Designing an antibody Fv against the late gene activator Pag

The starting design is an antibody Fv lying across the strands of Pag, a phage-associated protein.

Target: MNCPKCSHAAHTRSSVQLSENTKERYNQCQNINCGCTFKSLETVTDIIMCPGKVNPAPPHPSRVTTKTAQGQLWL

Starting design: VH: QVQLKESGPGLVAPSQSLSITCTVSGLSSTRYYANWVRQPPGKGLEWLGMIHYLGYTRYNSTLKSRLSISKDNSKSQIFLKMNSLQTIDDARYYCVRDDYDIHALAYWGQGTLVTVSA VL: QAVVTQESALTTSPGETVTLTCRSSTGAVTDENLPNWVQEKPDHLFTGLIGAMGNRVPGVPARFSGSLIGDKAALTITGAQTEDEAIYFCALLLDNEWVFGGGTKLTVL

A model of the two together, with the target as the first chain:
Amino acid sequence: MNCPKCSHAAHTRSSVQLSENTKERYNQCQNINCGCTFKSLETVTDIIMCPGKVNPAPPHPSRVTTKTAQGQLWL
Amino acid sequence: QVQLKESGPGLVAPSQSLSITCTVSGLSSTRYYANWVRQPPGKGLEWLGMIHYLGYTRYNSTLKSRLSISKDNSKSQIFLKMNSLQTIDDARYYCVRDDYDIHALAYWGQGTLVTVSA
Amino acid sequence: QAVVTQESALTTSPGETVTLTCRSSTGAVTDENLPNWVQEKPDHLFTGLIGAMGNRVPGVPARFSGSLIGDKAALTITGAQTEDEAIYFCALLLDNEWVFGGGTKLTVL
């Protein structure tokens, strides 16, 4: 996201999810000589492709307990 | 200074609906975040939901199916509706606003006590 | 299920500096959690003190400050006064929902 004052890069300091598709962001300009803070809205407008759709196939058949660090304890 | 006052029914029969109105007075804007929070007797605070000044709403996920939050800026009012009340819903209900864009639970009403009848 | 934990009670004296802490069961508290501090006085008189990123609510005395210390949110009262005797709640935004701590009862003797 670019600063609306100086066009330098801006960093999101915090955000709030307003809906499934819309986030409000609080942004800080990274230009030390500018210092602007500003809000923005980010909205998902379209889903173009959704890789890994599970319909019409069922999910992978099992949760596998592995011999790595996690397998025996997380039940 | 912004002042908030909740107005509710006091006593509600089991399985009935609750409607609470928060009336805002004093110097305020339409660019605010409004929250509803409740406190059961002798218990902690529970957030119920919020309405953004663009009309977006968010709800406590465990109560979402029973809650509706709305507003009418022309009347300086914020509304809470809650369906299917039971005795576990006994609480003092507060409206809480942020009028300063600091993500603060800044201004609290005095709350209105709601008792689900015995 | 996320839990916000605060000291149950603290005692201080007028003029002393006291720090209240607030931790999350989900991990370290950061600016993304929008740490908030709210004061409760009798009877059910709630007042917001600190909003996100340490921003003081207008009209709140400057002796109240909010910060992040280690993995916790902190409220510091620099030079406590007798009227600061109250219950102080922390609230964190966790998974897009506000979660309150149990409150810290501050006694000023």

Numbering is sequential along each chain. Binder residues carry the prefix VH or VL; all others belong to Pag. Every structure and binding outcome here is a computer prediction, not a measurement.

VH Y33 hydrogen-bonds to E24, Y26 and K39, while VH H52 and VH Y56 cover L18. Salt bridges join VH D101 to K39 and VL D31 to R13, and VL N96 holds the backbone of Q17. This is our first baseline, and only a design that improves on the baseline replaces it.

1. VH Y33I/VH Y56R/VL L34F changes the hydrogen-bonding tyrosine, a tyrosine lying on L18, S19 and T22, and a leucine grazing S14 and V16. Modelling suggests poorer binding, with no reliable pose. Isoleucine cannot make side-chain hydrogen bonds, which may contribute.

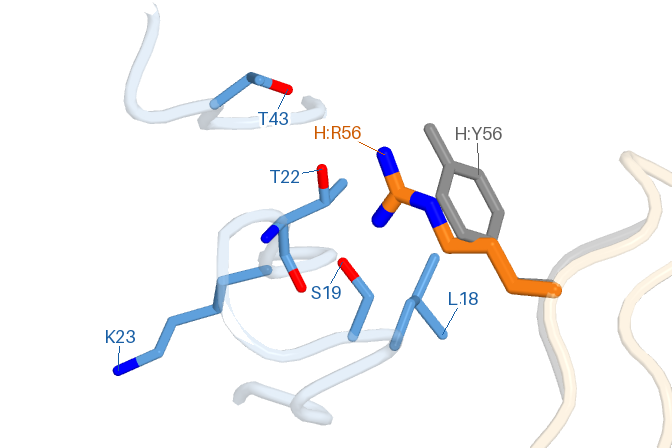
VH Y56R, overlaid on the baseline pose near L18, S19, T22, K23 and T43, with the old side chain gray, the new one orange and Pag residues blue. These views use one predicted model apiece and draw its polar contacts as dashes; some don't hold up in repeat predictions, and the text doesn't count them.

2. VL T30N/VL M53F replaces a threonine with no stable contact and a methionine resting on R13. The prediction is an improvement, and this becomes the baseline. VL N30 stays off the target and VL E32 loses its packing on S14, but VL F53 spans R13, S14 and Y26. A flat ring suits arginine and tyrosine neighbours, making it the likelier contributor, though it is not tested alone.

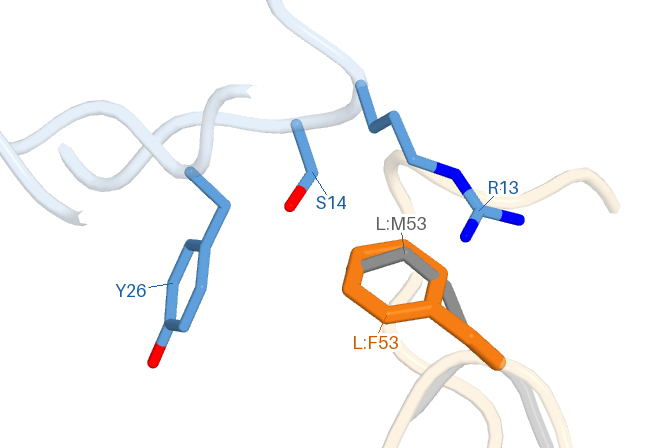
VL M53F beside R13, S14 and Y26, with the old binder overlaid on the new pose.

3. VH Y56R/VL F53P removes the rings covering L18, S19 and T22 and R13, S14 and Y26. This likely disfavors complex formation strongly, and the Fv finds no settled position. Losing two broad packing surfaces could explain it.

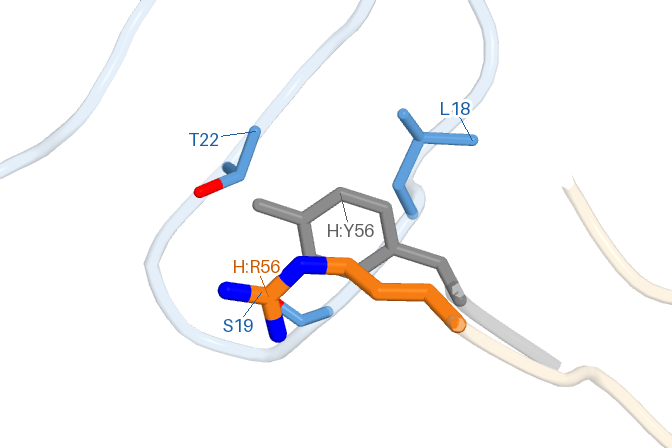
VH Y56R near L18, S19 and T22, overlaid on the baseline pose.

4. VH Y33V/VH Y100F/VL F53S alters that same phenylalanine and two tyrosines hydrogen-bonded to E24. In this baseline VH Y33 also packs against V16, L18 and E24, and VH Y100 against E24 and K39. The variant is predicted to bind less avidly, and its pose is uncertain. Both hydroxyls serving E24 are gone, a plausible cost.

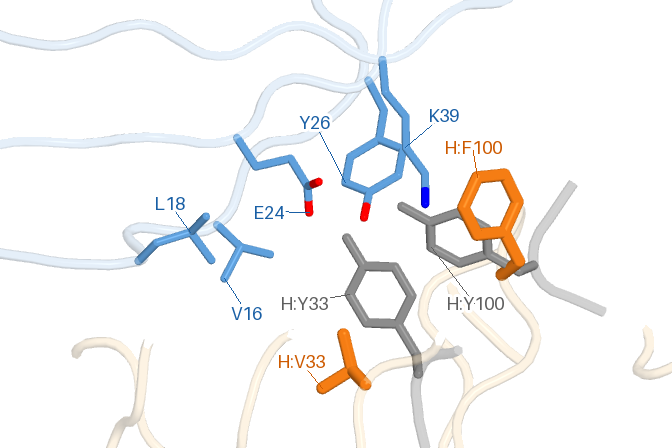
VH Y100F and VH Y33V among V16, L18, E24, Y26 and K39.

5. VH Y33W/VH R58E/VL E97D changes one of those tyrosines, an arginine brushing Q17 and L18, and a glutamate without lasting contacts. Calculation predicts much poorer binding and gives no dependable pose. Tryptophan is bulkier and places its donor differently, so it may fit badly against E24.

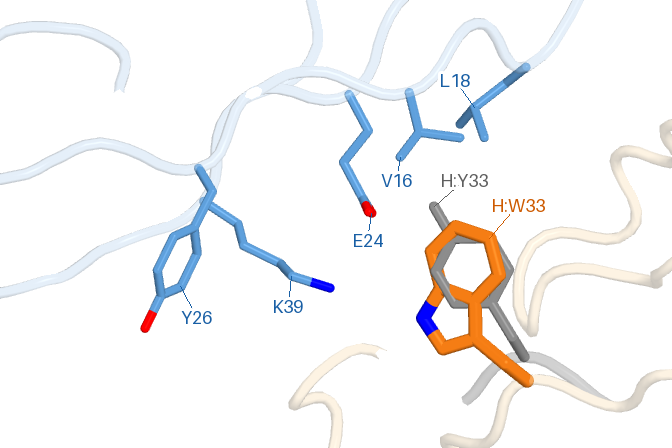
VH Y33W among V16, L18, E24, Y26 and K39.

6. VH Y56L/VL D31T replaces the ring over L18, S19 and T22 and the aspartate paired with R13. The prediction is a regression, with the docking unresolved. Leucine offers less flat surface, and threonine cannot form a salt bridge; either could matter.

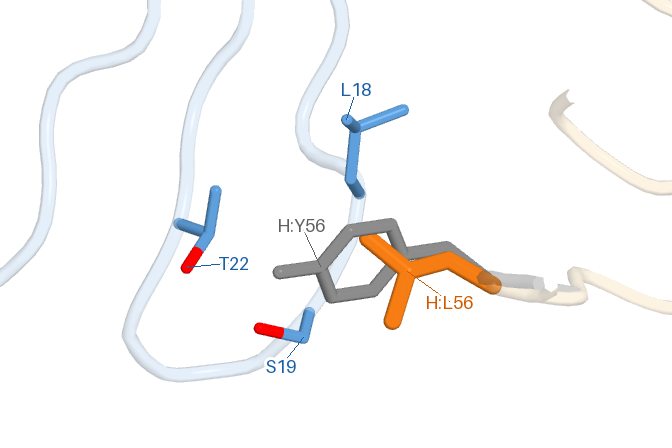
VH Y56L near L18, S19 and T22, overlaid on the baseline pose.

7. VH Y33W/VL F53M changes the tyrosine on V16, L18 and E24 and returns the ring on R13, S14 and Y26 to methionine. Complex formation is likely far less favorable, and no clear pose emerges. The starting design docks with that methionine, so suspicion falls mainly on tryptophan.

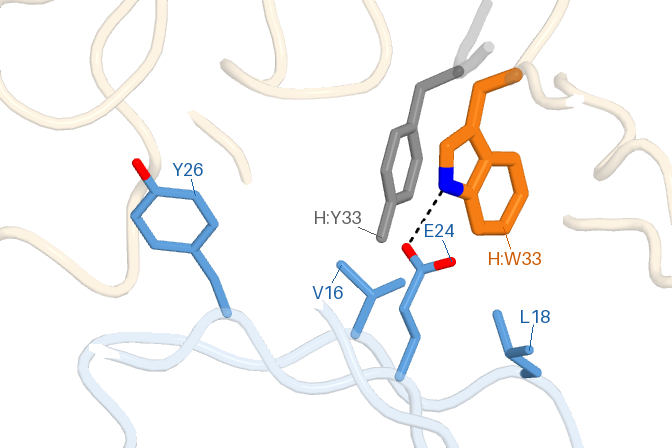
VH Y33W beside V16, L18, E24 and Y26.

8. VH H103N/VL E32P/VL L34E changes three marginal contacts, which in the baseline skim V16, R13 and S14, and S14 and V16, respectively. The variant is predicted to bind more avidly and becomes the baseline. VH N103 hydrogen-bonds to K39, VL E34 packs and hydrogen-bonds at S14, and VL P32 remains peripheral. The pose shifts: the VH D101 backbone bonds to Y26 and VL D31 packs against R13, while VH Y33 loses packing on V16 and E24. Supplying acceptors to a lysine and a serine probably helps, though the credit cannot be divided.

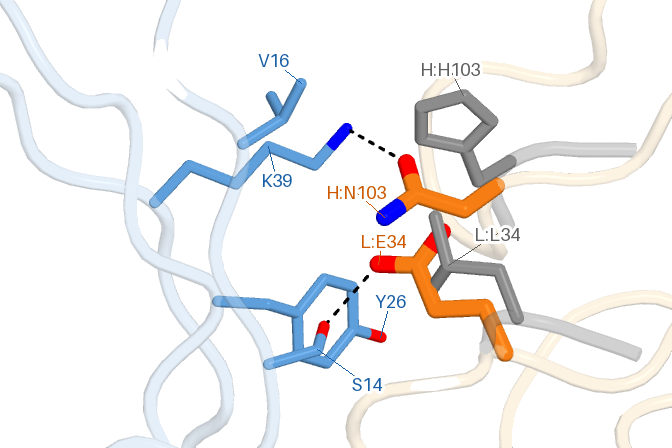
VH H103N and VL L34E with S14, V16, Y26 and K39.

9. VH H52Y/VL N96Y replaces a histidine that packs on L18 and bonds to E24, and the asparagine holding the Q17 backbone. Modelling suggests much weaker binding, without a trustworthy pose. Tyrosine may be too long to preserve these close hydrogen bonds.

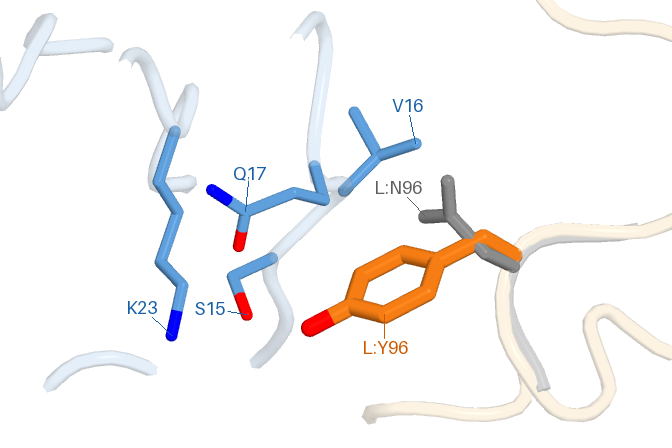
VL N96Y near S15, V16, Q17 and K23, overlaid on the baseline pose.

10. VH H52R/VH Y56V changes two rings resting on L18, the first also bonded to E24. A large regression is predicted, and the Fv has no well-defined placement. Arginine could in principle pair with E24, but neither replacement is likely to cover L18 as the rings do.

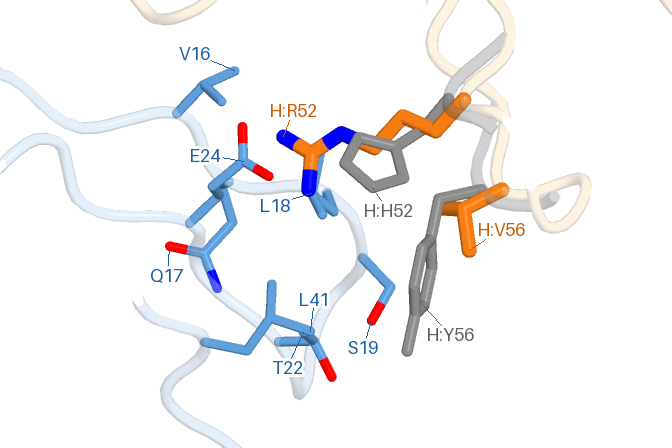
VH Y56V and VH H52R, overlaid on the baseline pose, with V16, Q17, L18, S19, T22, E24 and L41.

11. VH Y33W/VH Y56F/VL D31N touches a hydrogen bond to E24, the packing over L18, S19 and T22, and the R13 salt bridge. It likely disfavors the complex heavily, leaving the pose undetermined. Tryptophan and the lost charge are both suspects, so we cannot tell whether VH Y56 needs its hydroxyl.

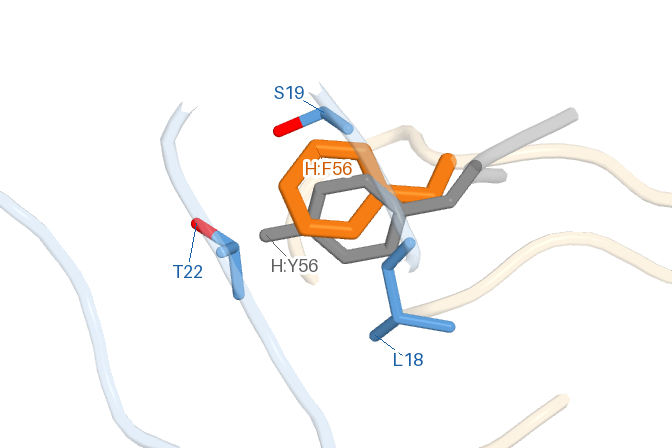
VH Y56F beside L18, S19 and T22.

12. VH R31K/VH R58V/VH L105F changes two residues without persistent contacts and, at VH 58, an arginine grazing Q17 and L18. The variant is expected to bind more avidly and becomes the baseline. VH V58 still only grazes that pair and the other two stay off the target, although VH Y33 regains packing on E24. Direct contacts do not explain the gain; the effect may be indirect.

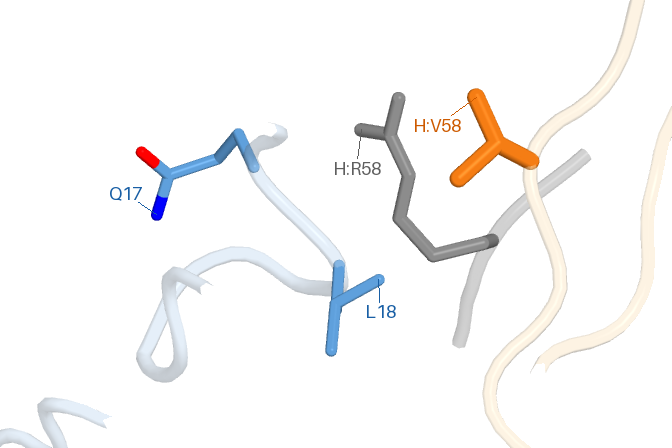
VH R58V near Q17 and L18.

13. VH H52L/VH L54V/VL E34T replaces the histidine on L18 and E24, a leucine just reaching L41, and the glutamate bonded to S14. Calculation predicts far poorer binding and yields no firm pose. Leucine cannot hydrogen-bond to E24, and threonine may be too short for S14.

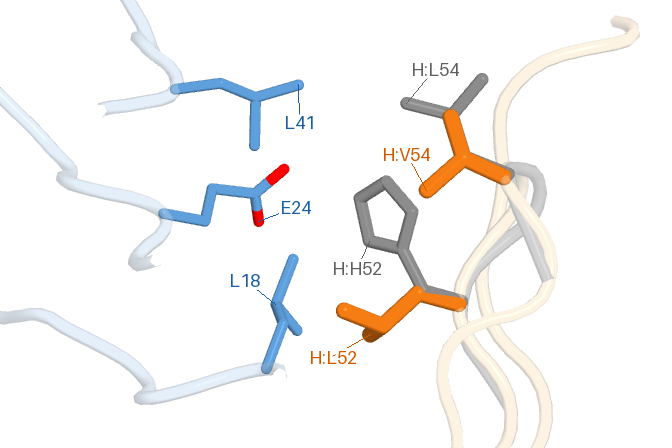
VH H52L and VH L54V near L18, E24 and L41, overlaid on the baseline pose.

14. VH Y33R/VH Y100K puts positive charges in place of the two tyrosines bonded to E24, which also pack on L18 and K39, respectively. The prediction is a step back. Neither pairs with E24: VH R33 sits near the like-charged K39, VH K100 makes no stable contact, and the VH D101 backbone bond to Y26 disappears. With K39 so close, E24 seems better served by neutral donors.

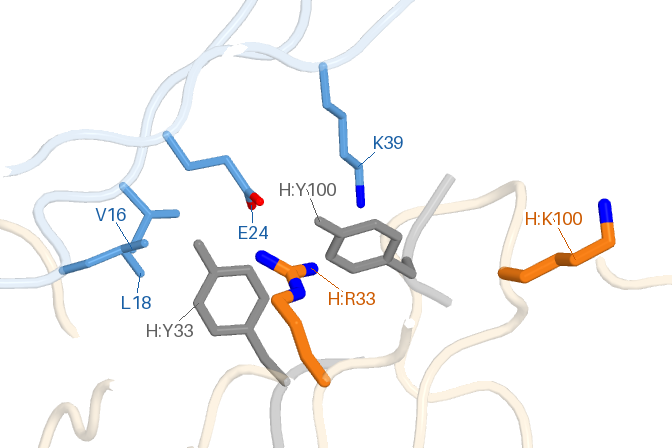
VH Y33R and VH Y100K with V16, L18, E24 and K39.

15. VL A28T/VL E34N/VL N96E changes a noncontacting alanine and the residues that pack and hydrogen-bond at S14 and Q17. Complex formation is likely much less favorable. The pose shifts, yet VL E96 retains both Q17 interactions and VL N34 keeps the S14 bond, losing only the packing. VL T28 stays clear. These modest changes do not explain so large a drop.

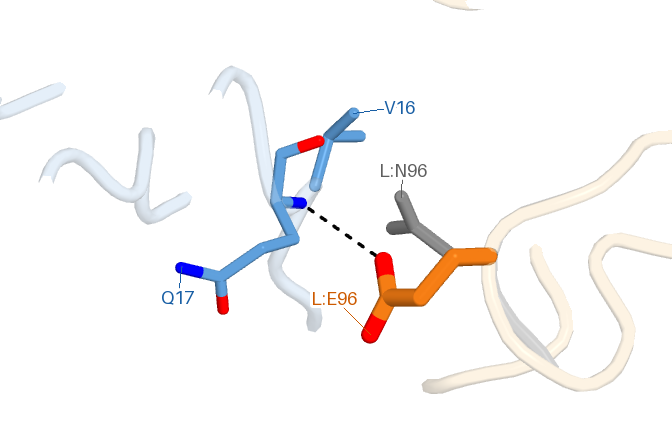
VL N96E beside V16 and Q17.

16. VH V58S/VL N30R/VL L93V alters three faint contacts, with Q17 and L18, V64 and L73, and S15 and V16, respectively. The variant is predicted to bind far less avidly. The pose moves and none of the replacements holds a contact. The original residues may help seat the Fv, though their slight contacts leave the cause uncertain.

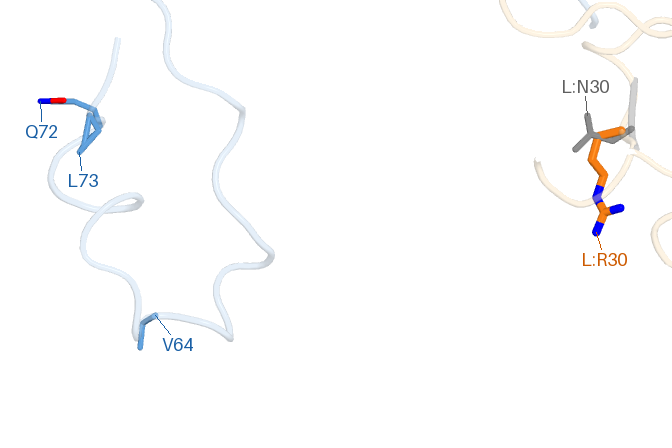
VL N30R near V64, Q72 and L73.

The best is design 12, which carries the mutations of designs 2, 8 and 12. It is predicted to bind far better than the start, with a confidently modelled interface.

Final design: VH: QVQLKESGPGLVAPSQSLSITCTVSGLSSTKYYANWVRQPPGKGLEWLGMIHYLGYTVYNSTLKSRLSISKDNSKSQIFLKMNSLQTIDDARYYCVRDDYDINAFAYWGQGTLVTVSA VL: QAVVTQESALTTSPGETVTLTCRSSTGAVNDPNEPNWVQEKPDHLFTGLIGAFGNRVPGVPARFSGSLIGDKAALTITGAQTEDEAIYFCALLLDNEWVFGGGTKLTVL

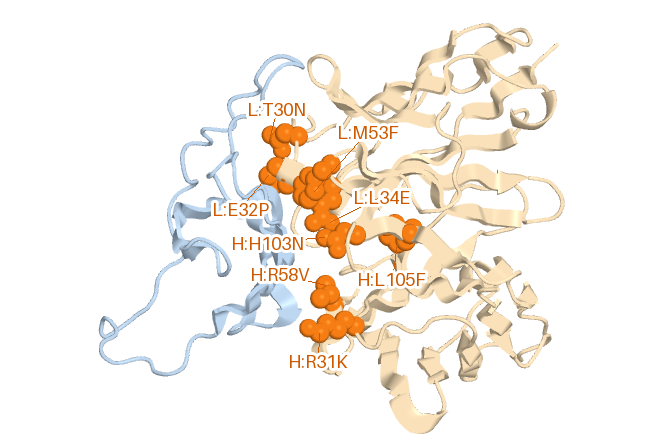
The whole final complex, with Pag pale blue, the Fv pale orange and side chains that differ from the start as orange spheres.

What the predictions favor against Pag is rings lying across its strands, with well-placed polar partners. Around E24 and L18, that means tyrosines at VH 33 and VH 100 and histidine at VH 52, each combining packing with a hydrogen bond to E24, and tyrosine at VH 56 covering L18, S19 and T22. K39 takes hydrogen bonds from VH N103 and the VH Y100 backbone, and Y26 takes one from the VH D101 backbone.

On the VL side, the predictions favor aspartate at VL 31 for R13, phenylalanine at VL 53 across R13, S14 and Y26, glutamate at VL 34 for S14, and asparagine at VL 96 for the Q17 backbone. VL P32 adds packing on W74 in the final model.

They argue against shrinking or enlarging the central rings, neutralizing VL D31, or bringing positive charge near K39. The gains come from designs that change marginal or noncontacting positions or extend existing packing, though peripheral changes can also be costly. Because every design combines mutations, these preferences remain inferences about individual residues.